User: The target is the E3 SUMO-protein ligase NSE2 from Denticeps clupeoides.

Target sequence: MSMSTVQSTLSTLKTCQGDINTAMDIVTEVALDLVEAQGRDDDQNKLQGMMMECAKLDSDMTCFMEAVQTVTAQVTQDPDVILSLKSSFQTEFEALKSRVSDLNSHTKVVAFKNSVKKILDQEKQSEGGDDEEQDEEITVTQSQPNYTCPLTQVEMVNPVKNRKCQHHYDESAVLAMIQRQQKNHKKFRCPVVGCGNQDVNPEDLLPDPILKRKIQAHKRQNSKT

Starting minibinder: MRRRAFIQILFVFFLLIKGLRMQLAAARAFIESDDDDDDEEEEIEELEEELEEVQEELEEAEEEDGDDDEEIDRIWRRLRRIIRRIRNLF

The predicted pose of the binder on its target:
Amino acid sequence: MSMSTVQSTLSTLKTCQGDINTAMDIVTEVALDLVEAQGRDDDQNKLQGMMMECAKLDSDMTCFMEAVQTVTAQVTQDPDVILSLKSSFQTEFEALKSRVSDLNSHTKVVAFKNSVKKILDQEKQSEGGDDEEQDEEITVTQSQPNYTCPLTQVEMVNPVKNRKCQHHYDESAVLAMIQRQQKNHKKFRCPVVGCGNQDVNPEDLLPDPILKRKIQAHKRQNSKT
Amino acid sequence: MRRRAFIQILFVFFLLIKGLRMQLAAARAFIESDDDDDDEEEEIEELEEELEEVQEELEEAEEEDGDDDEEIDRIWRRLRRIIRRIRNLF
Repeated sequence: MSMSTVQSTLSTLKTCQGDINTAMDIVTEVALDLVEAQGRDDDQNKLQGMMMECAKLDSDMTCFMEAVQTVTAQVTQDPDVILSLKSSFQTEFEALKSRVSDLNSHTKVVAFKNSVKKILDQEKQSEGGDDEEQDEEITVTQSQPNYTCPLTQVEMVNPVKNRKCQHHYDESAVLAMIQRQQKNHKKFRCPVVGCGNQDVNPEDLLPDPILKRKIQAHKRQNSKT
Repeated sequence: MRRRAFIQILFVFFLLIKGLRMQLAAARAFIESDDDDDDEEEEIEELEEELEEVQEELEEAEEEDGDDDEEIDRIWRRLRRIIRRIRNLF
């Protein structure tokens, strides 16, 4: 196995990890669609099972890539390590897997469960559909919908909510800014005017599938001629 | 809606198959460093064939004019068995 083959394999695994995350997003969208169509409880349990398997695959892919990077660094420092490459990898991979916390805390699993629960609670209490939550943030900004990312100044594609300050950003934009500030050894401050959050971390960012659906519905209304 | 959900789930399974094929390719690369690997190579070959069969099953299910929950359940059970077998390679 050559070093160029290792790098190619890592790049392809990262792409496949992206595909698994896309699958998790689709499972969540299906779950929300089925609740709105008064789906059965069996459907929700099945979809939750799919989410858990995807989360396990995502975690295993992360552990696999980290183990490869660790072993590759060892070979660079001591070429004799190549003689035990497989056993060194398997030892590291198993050690990393044993440290994985509860998969129920995976951010996409949390977002799935919270979103499904919220819609189920709304459907039980609904008399005519509650597509407007009486959100005080929305009410305060009634003249201008809060679908715009404060970083890009355009409509969010993948909204995430910061659990510490409750502000929303577009996922790709906020992650890019965090990475840029980390490269400069700086913390990324929340860009919303008046916010006191000085340290926006990826661990604090939860996907917001319900807001995403609202944004998509708003876009469909605006595309009418 | 149920037809749309059925198609979306089939696409989820397709994405899983794509990821699992990559995991098998990675497993194959590590077998070259081990000289007692005939059984592992055979398992990898069987798993690649199983994944191809499941993909054909997905394509047939997509062409059918239905939304059969039983078919989704059967395919999902087969995929879970394949996933477990791939995990055992590592």

All structures and binding effects here are computed predictions, not experimental measurements.

The first trial changes the binder's Q to K at position 8. What happens?

Expert: The edit is predicted to be neutral. In the binder's first helix, K8 keeps the glutamine's contacts with target I26 and V30 and adds salt bridges to target E29 and D33. The charges match but bring no clear gain, so the starting design remains the current lead.

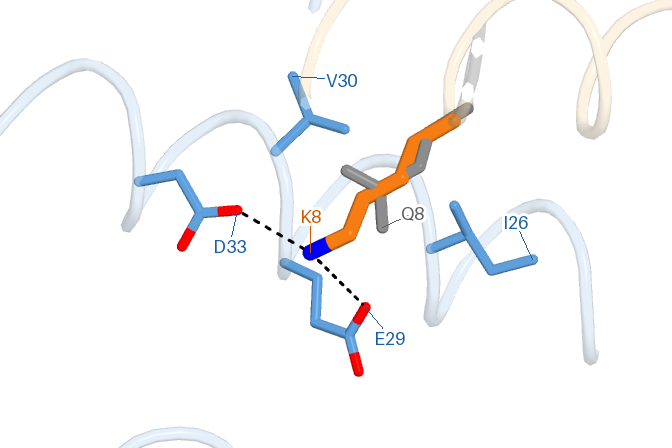
Q to K at position 8 beside target I26, E29, V30 and D33, with the old side chain gray, the new one orange and target residues blue. Throughout, dashed lines are the polar contacts of just the one model drawn; the text goes by what most predictions agree on, which may be fewer bonds.

User: What about D to S at position 34?

Expert: No change in binding is predicted. Binder D34, in the first helix, forms a salt bridge with target K86, while serine simply rests against that lysine. The charge pair seems dispensable, and the edit is set aside.

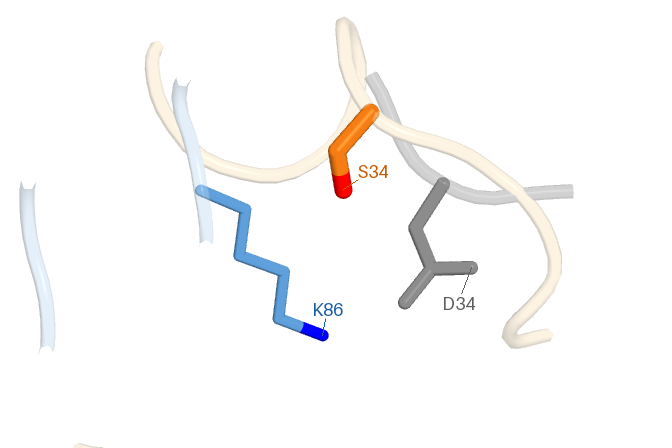
D to S at position 34, with target K86.

User: And W to F at position 76?

Expert: This is predicted to be neutral and is not kept. From the third helix, both rings lie against target M50 and E53, and phenylalanine also meets target G49. Other small contacts form while binder R87 loses its salt bridge to target E53, so gains and losses may cancel.

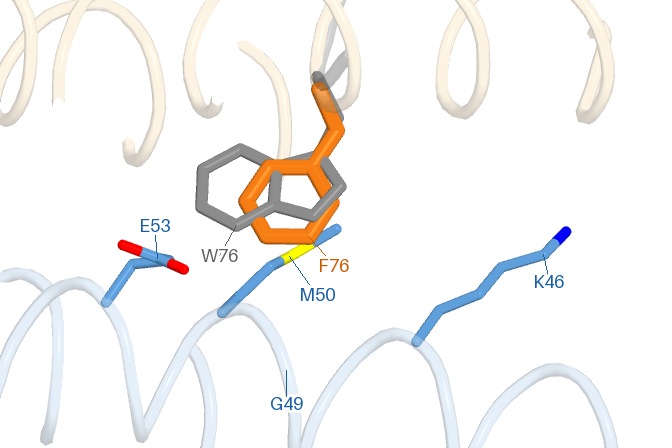
W to F at position 76, with target K46, G49, M50 and E53.

User: How does F to P at position 13 fare?

Expert: It is predicted to impair binding severely, and is dropped. Binder F13 sits against target M50, whereas proline makes no lasting target contact. Proline also lacks the backbone hydrogen a helix needs for hydrogen bonding, so the damage probably combines lost hydrophobic contact with a disturbed first helix.

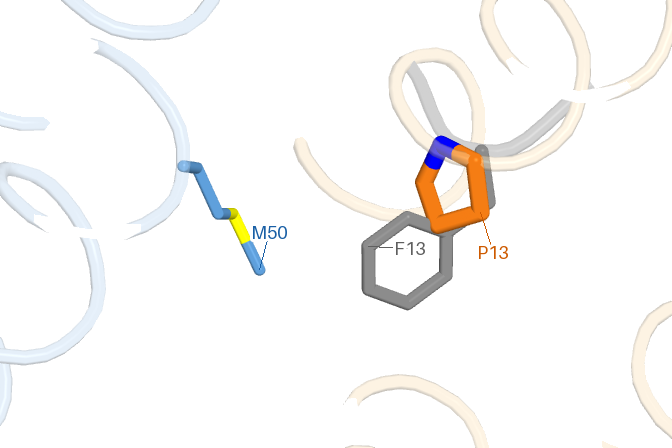
F to P at position 13, with target M50.

User: Next is Q to N at position 8.

Expert: The prediction is neutral, leaving the current lead in place. The shorter amide still reaches target I26 and V30, which suggests some freedom in side-chain length here.

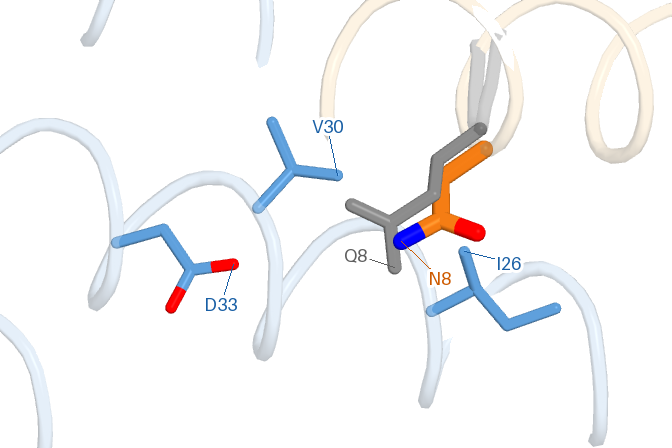
Q to N at position 8, with target I26, V30 and D33.

User: What does L to F at position 16 do?

Expert: Predicted binding stays about level. In the first helix, leucine only grazes target I20, C54 and L57, while the larger ring settles against target E53, C54 and L57. The contacts do not explain why this closer fit gains nothing, and the edit is not adopted.

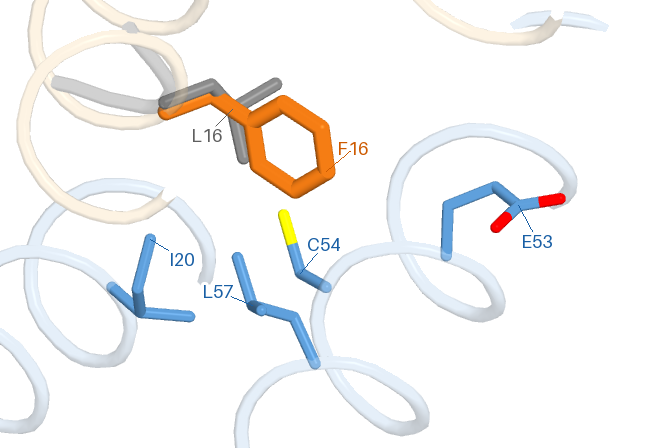
L to F at position 16, with target I20, E53, C54 and L57.

User: And M to L at position 22?

Expert: This too is predicted to be neutral, so methionine stays. Leucine preserves the first helix's contacts with target T12 and C16 and adds target L13. Either medium-sized hydrophobic side chain appears to suit the spot.

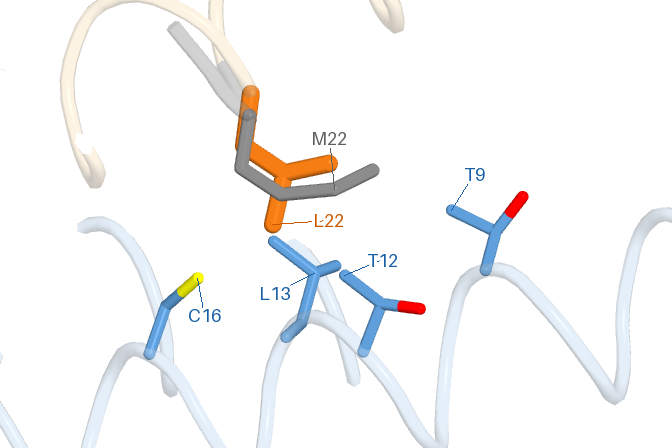
M to L at position 22, with target T9, T12, L13 and C16.

User: What about F to Y at position 13?

Expert: A neutral effect is predicted, and the current lead stands. Tyrosine covers target M50 as phenylalanine does. Unlike proline, it preserves both the ring contact and a normal helical backbone, which probably explains why it is tolerated.

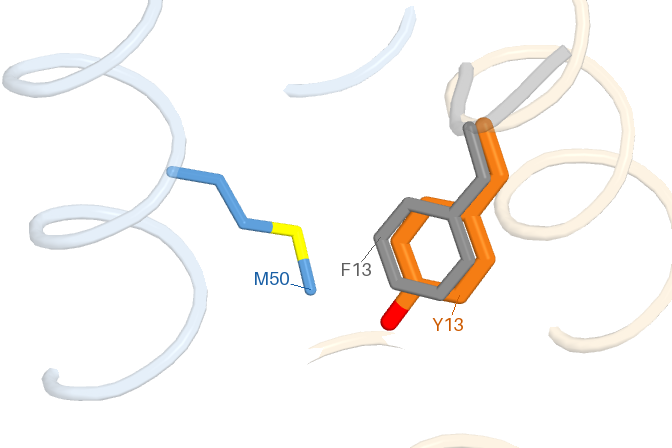
F to Y at position 13, with target M50.

User: The next trial is S to E at position 33.

Expert: It is predicted to leave binding essentially unchanged. Late in the first helix, serine just brushes target K86, and glutamate finds no stable partner despite its opposite charge to that lysine. The edit is not retained.

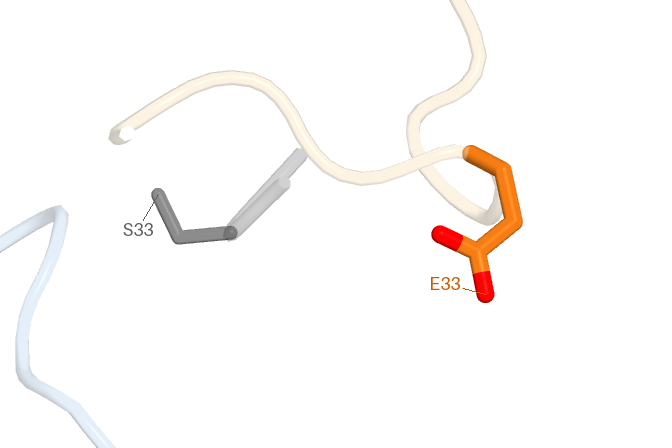
S to E at position 33, with the old binder overlaid on the new pose and no target residue near enough to draw.

User: What if M to I at position 1, F to W at position 11 and F to Y at position 90 come together?

Expert: The set is predicted to be neutral and is not kept. The binder's N-terminal residue loses target D33, and its helical position 11 loses target I26, while Y90 in the terminal loop retains target F64 and F93. The binder shifts, and its R2 gains a salt bridge to target D43, perhaps offsetting the losses.

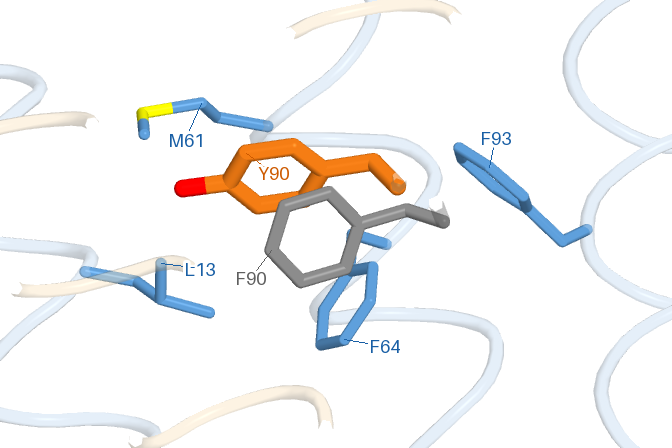
F to Y at position 90, with target L13, M61, F64 and F93 and the old binder overlaid on the new pose.

User: How about A to S at position 5, L to I at position 15 and F to Y at position 90?

Expert: Together they are predicted to be neutral, so the current lead holds. In the binder's first helix, S5 stays at the fringe near target V30 and D33, and I15 keeps target D19 and A23 while trading T22 for I20. Binder Y90 leaves target F64 and F93 and only skims K97. The individual effects cannot be separated.

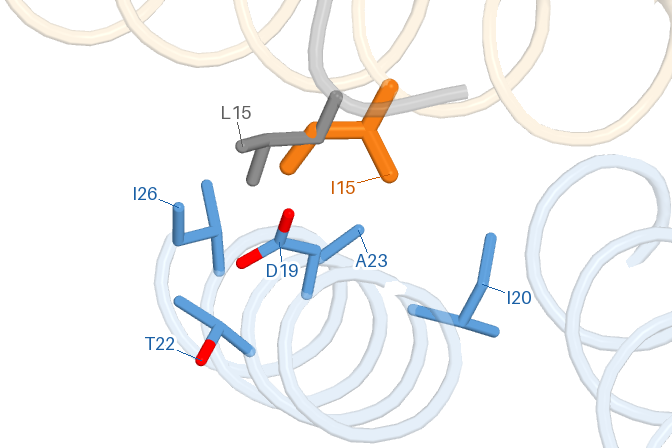
L to I at position 15, with target D19, I20, T22, A23 and I26.

User: And Q to Y at position 23, D to S at position 34 and F to L at position 90?

Expert: This combination is predicted to improve binding and becomes the current lead. In the binder's first helix, Q23 hardly reaches target L57, but Y23 nestles against target L13, M61 and F64. Binder S34 gives up the salt bridge to target K86, and L90 touches target F64 and F93 more lightly than phenylalanine does.

An aromatic ring covering that hydrophobic patch is a plausible source of the gain, especially as the serine edit alone is predicted to be neutral. However, no trial isolates Y23 or L90.

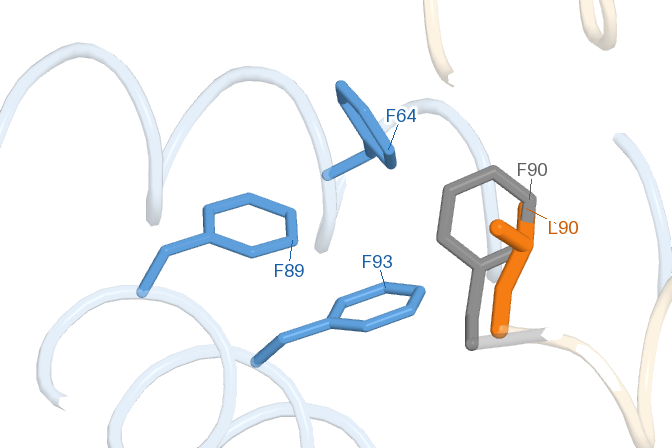
F to L at position 90, with target F64, F89 and F93.

User: On that design, what does A to Q at position 5 do?

Expert: It is predicted to be neutral. Alanine is in marginal contact with target V30 and L34, while glutamine leans on target V30 and hydrogen-bonds to target D33. A bond at this edge may merely replace one to water. Alanine stays.

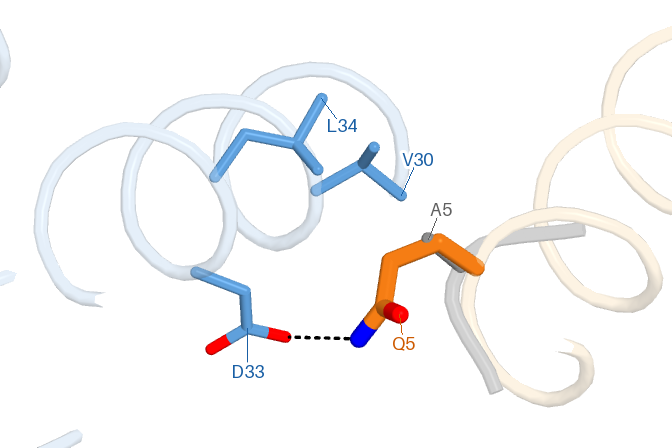
A to Q at position 5, with target V30, D33 and L34.

User: What about Q to K at position 8 in this background?

Expert: Again the predicted effect is neutral, and the edit is left out. Lysine keeps target I26 and V30 and pairs with target E29 and D33. The cost of stripping water from these charges may cancel their attraction.

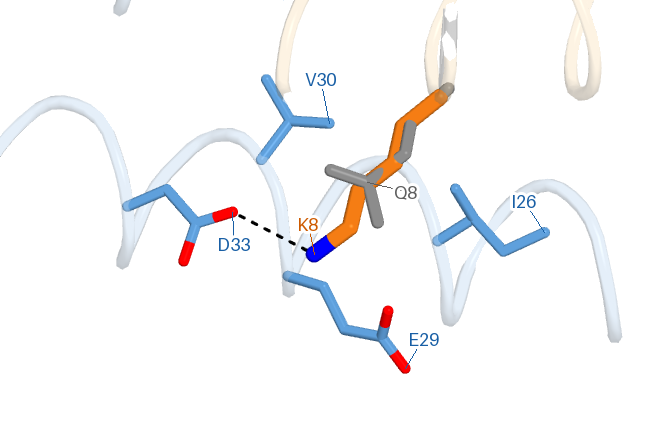
Q to K at position 8, with target I26, E29, V30 and D33.

User: And D to E at position 73?

Expert: Binding is predicted to be about the same, so aspartate remains. In the third helix, binder D73 forms a salt bridge with target K46, which the longer glutamate scarcely contacts. This pair seems to contribute little.

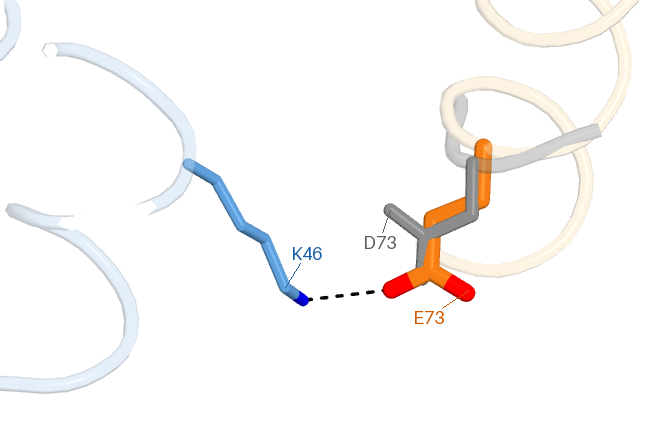
D to E at position 73, with target K46.

User: What happens with S to L at position 33?

Expert: The edit is predicted to be beneficial and is carried forward. Serine has no persistent target contact in the current lead, whereas leucine tucks against target M3, V6 and L85. Nearby, binder Y23 gains target L57 and binder A26 regains target F64. Since glutamate here is predicted to be neutral on the starting design, hydrophobic character probably matters more than added length.

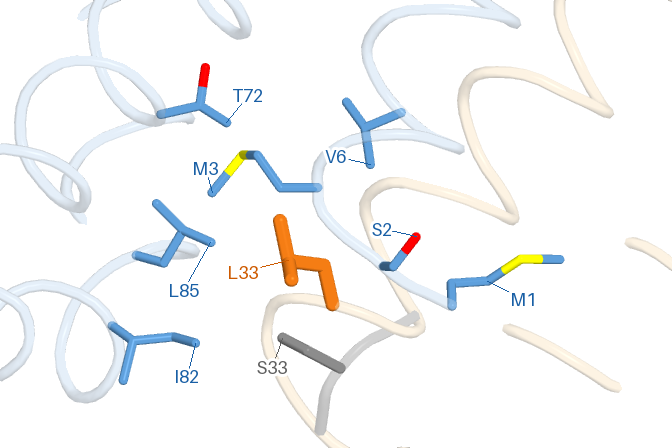
S to L at position 33, with target M1, S2, M3, V6, T72, I82 and L85 and the old binder overlaid on the new pose.

User: Which design is best overall, and what does this target want from a binder?

Expert: The best carries Q to Y at position 23, S to L at position 33, D to S at position 34 and F to L at position 90. It is predicted to bind better than the start, with a confidently modelled interface.

Final sequence: MRRRAFIQILFVFFLLIKGLRMYLAAARAFIELSDDDDDEEEEIEELEEELEEVQEELEEAEEEDGDDDEEIDRIWRRLRRIIRRIRNLL

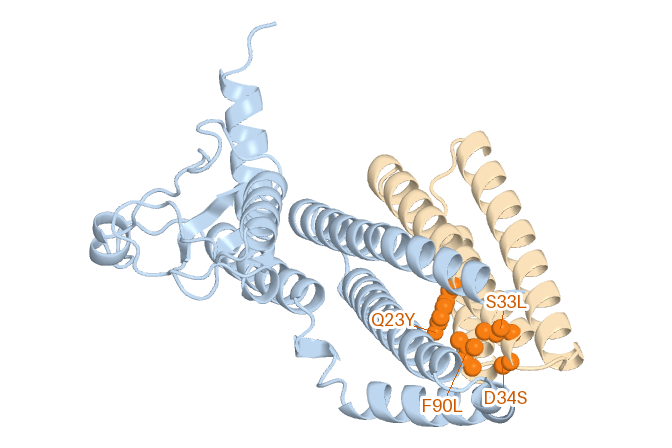
The whole final complex, with the target pale blue, the binder pale orange and side chains that differ from the start as orange spheres.

The predictions favor an intact first helix laying hydrophobic side chains along the target's helices. Binder I9, F11, V12 and L15 cover the stretch around target A23, I26 and V30, while an aromatic ring at binder position 13 meets target M50, as does one at position 76 in the third helix. Binder position 22 accepts methionine or leucine, and binder F30 lies against target V68, V71, L85 and F89.

The predicted gains accompany large, mostly nonpolar side chains replacing polar ones that make little contact. The clearest case is leucine at binder position 33, facing target M3, V6 and L85. Tyrosine at position 23, facing target L13, L57, M61 and F64, is favored too, though only as part of a combination.

Extra salt bridges or hydrogen bonds from binder positions 5 and 8 offer no clear predicted benefit, and the charge pairs at 34 and 73 appear optional. What the predictions say to avoid is proline at position 13, which removes the contact with target M50 and probably disrupts the helix carrying most of the interface.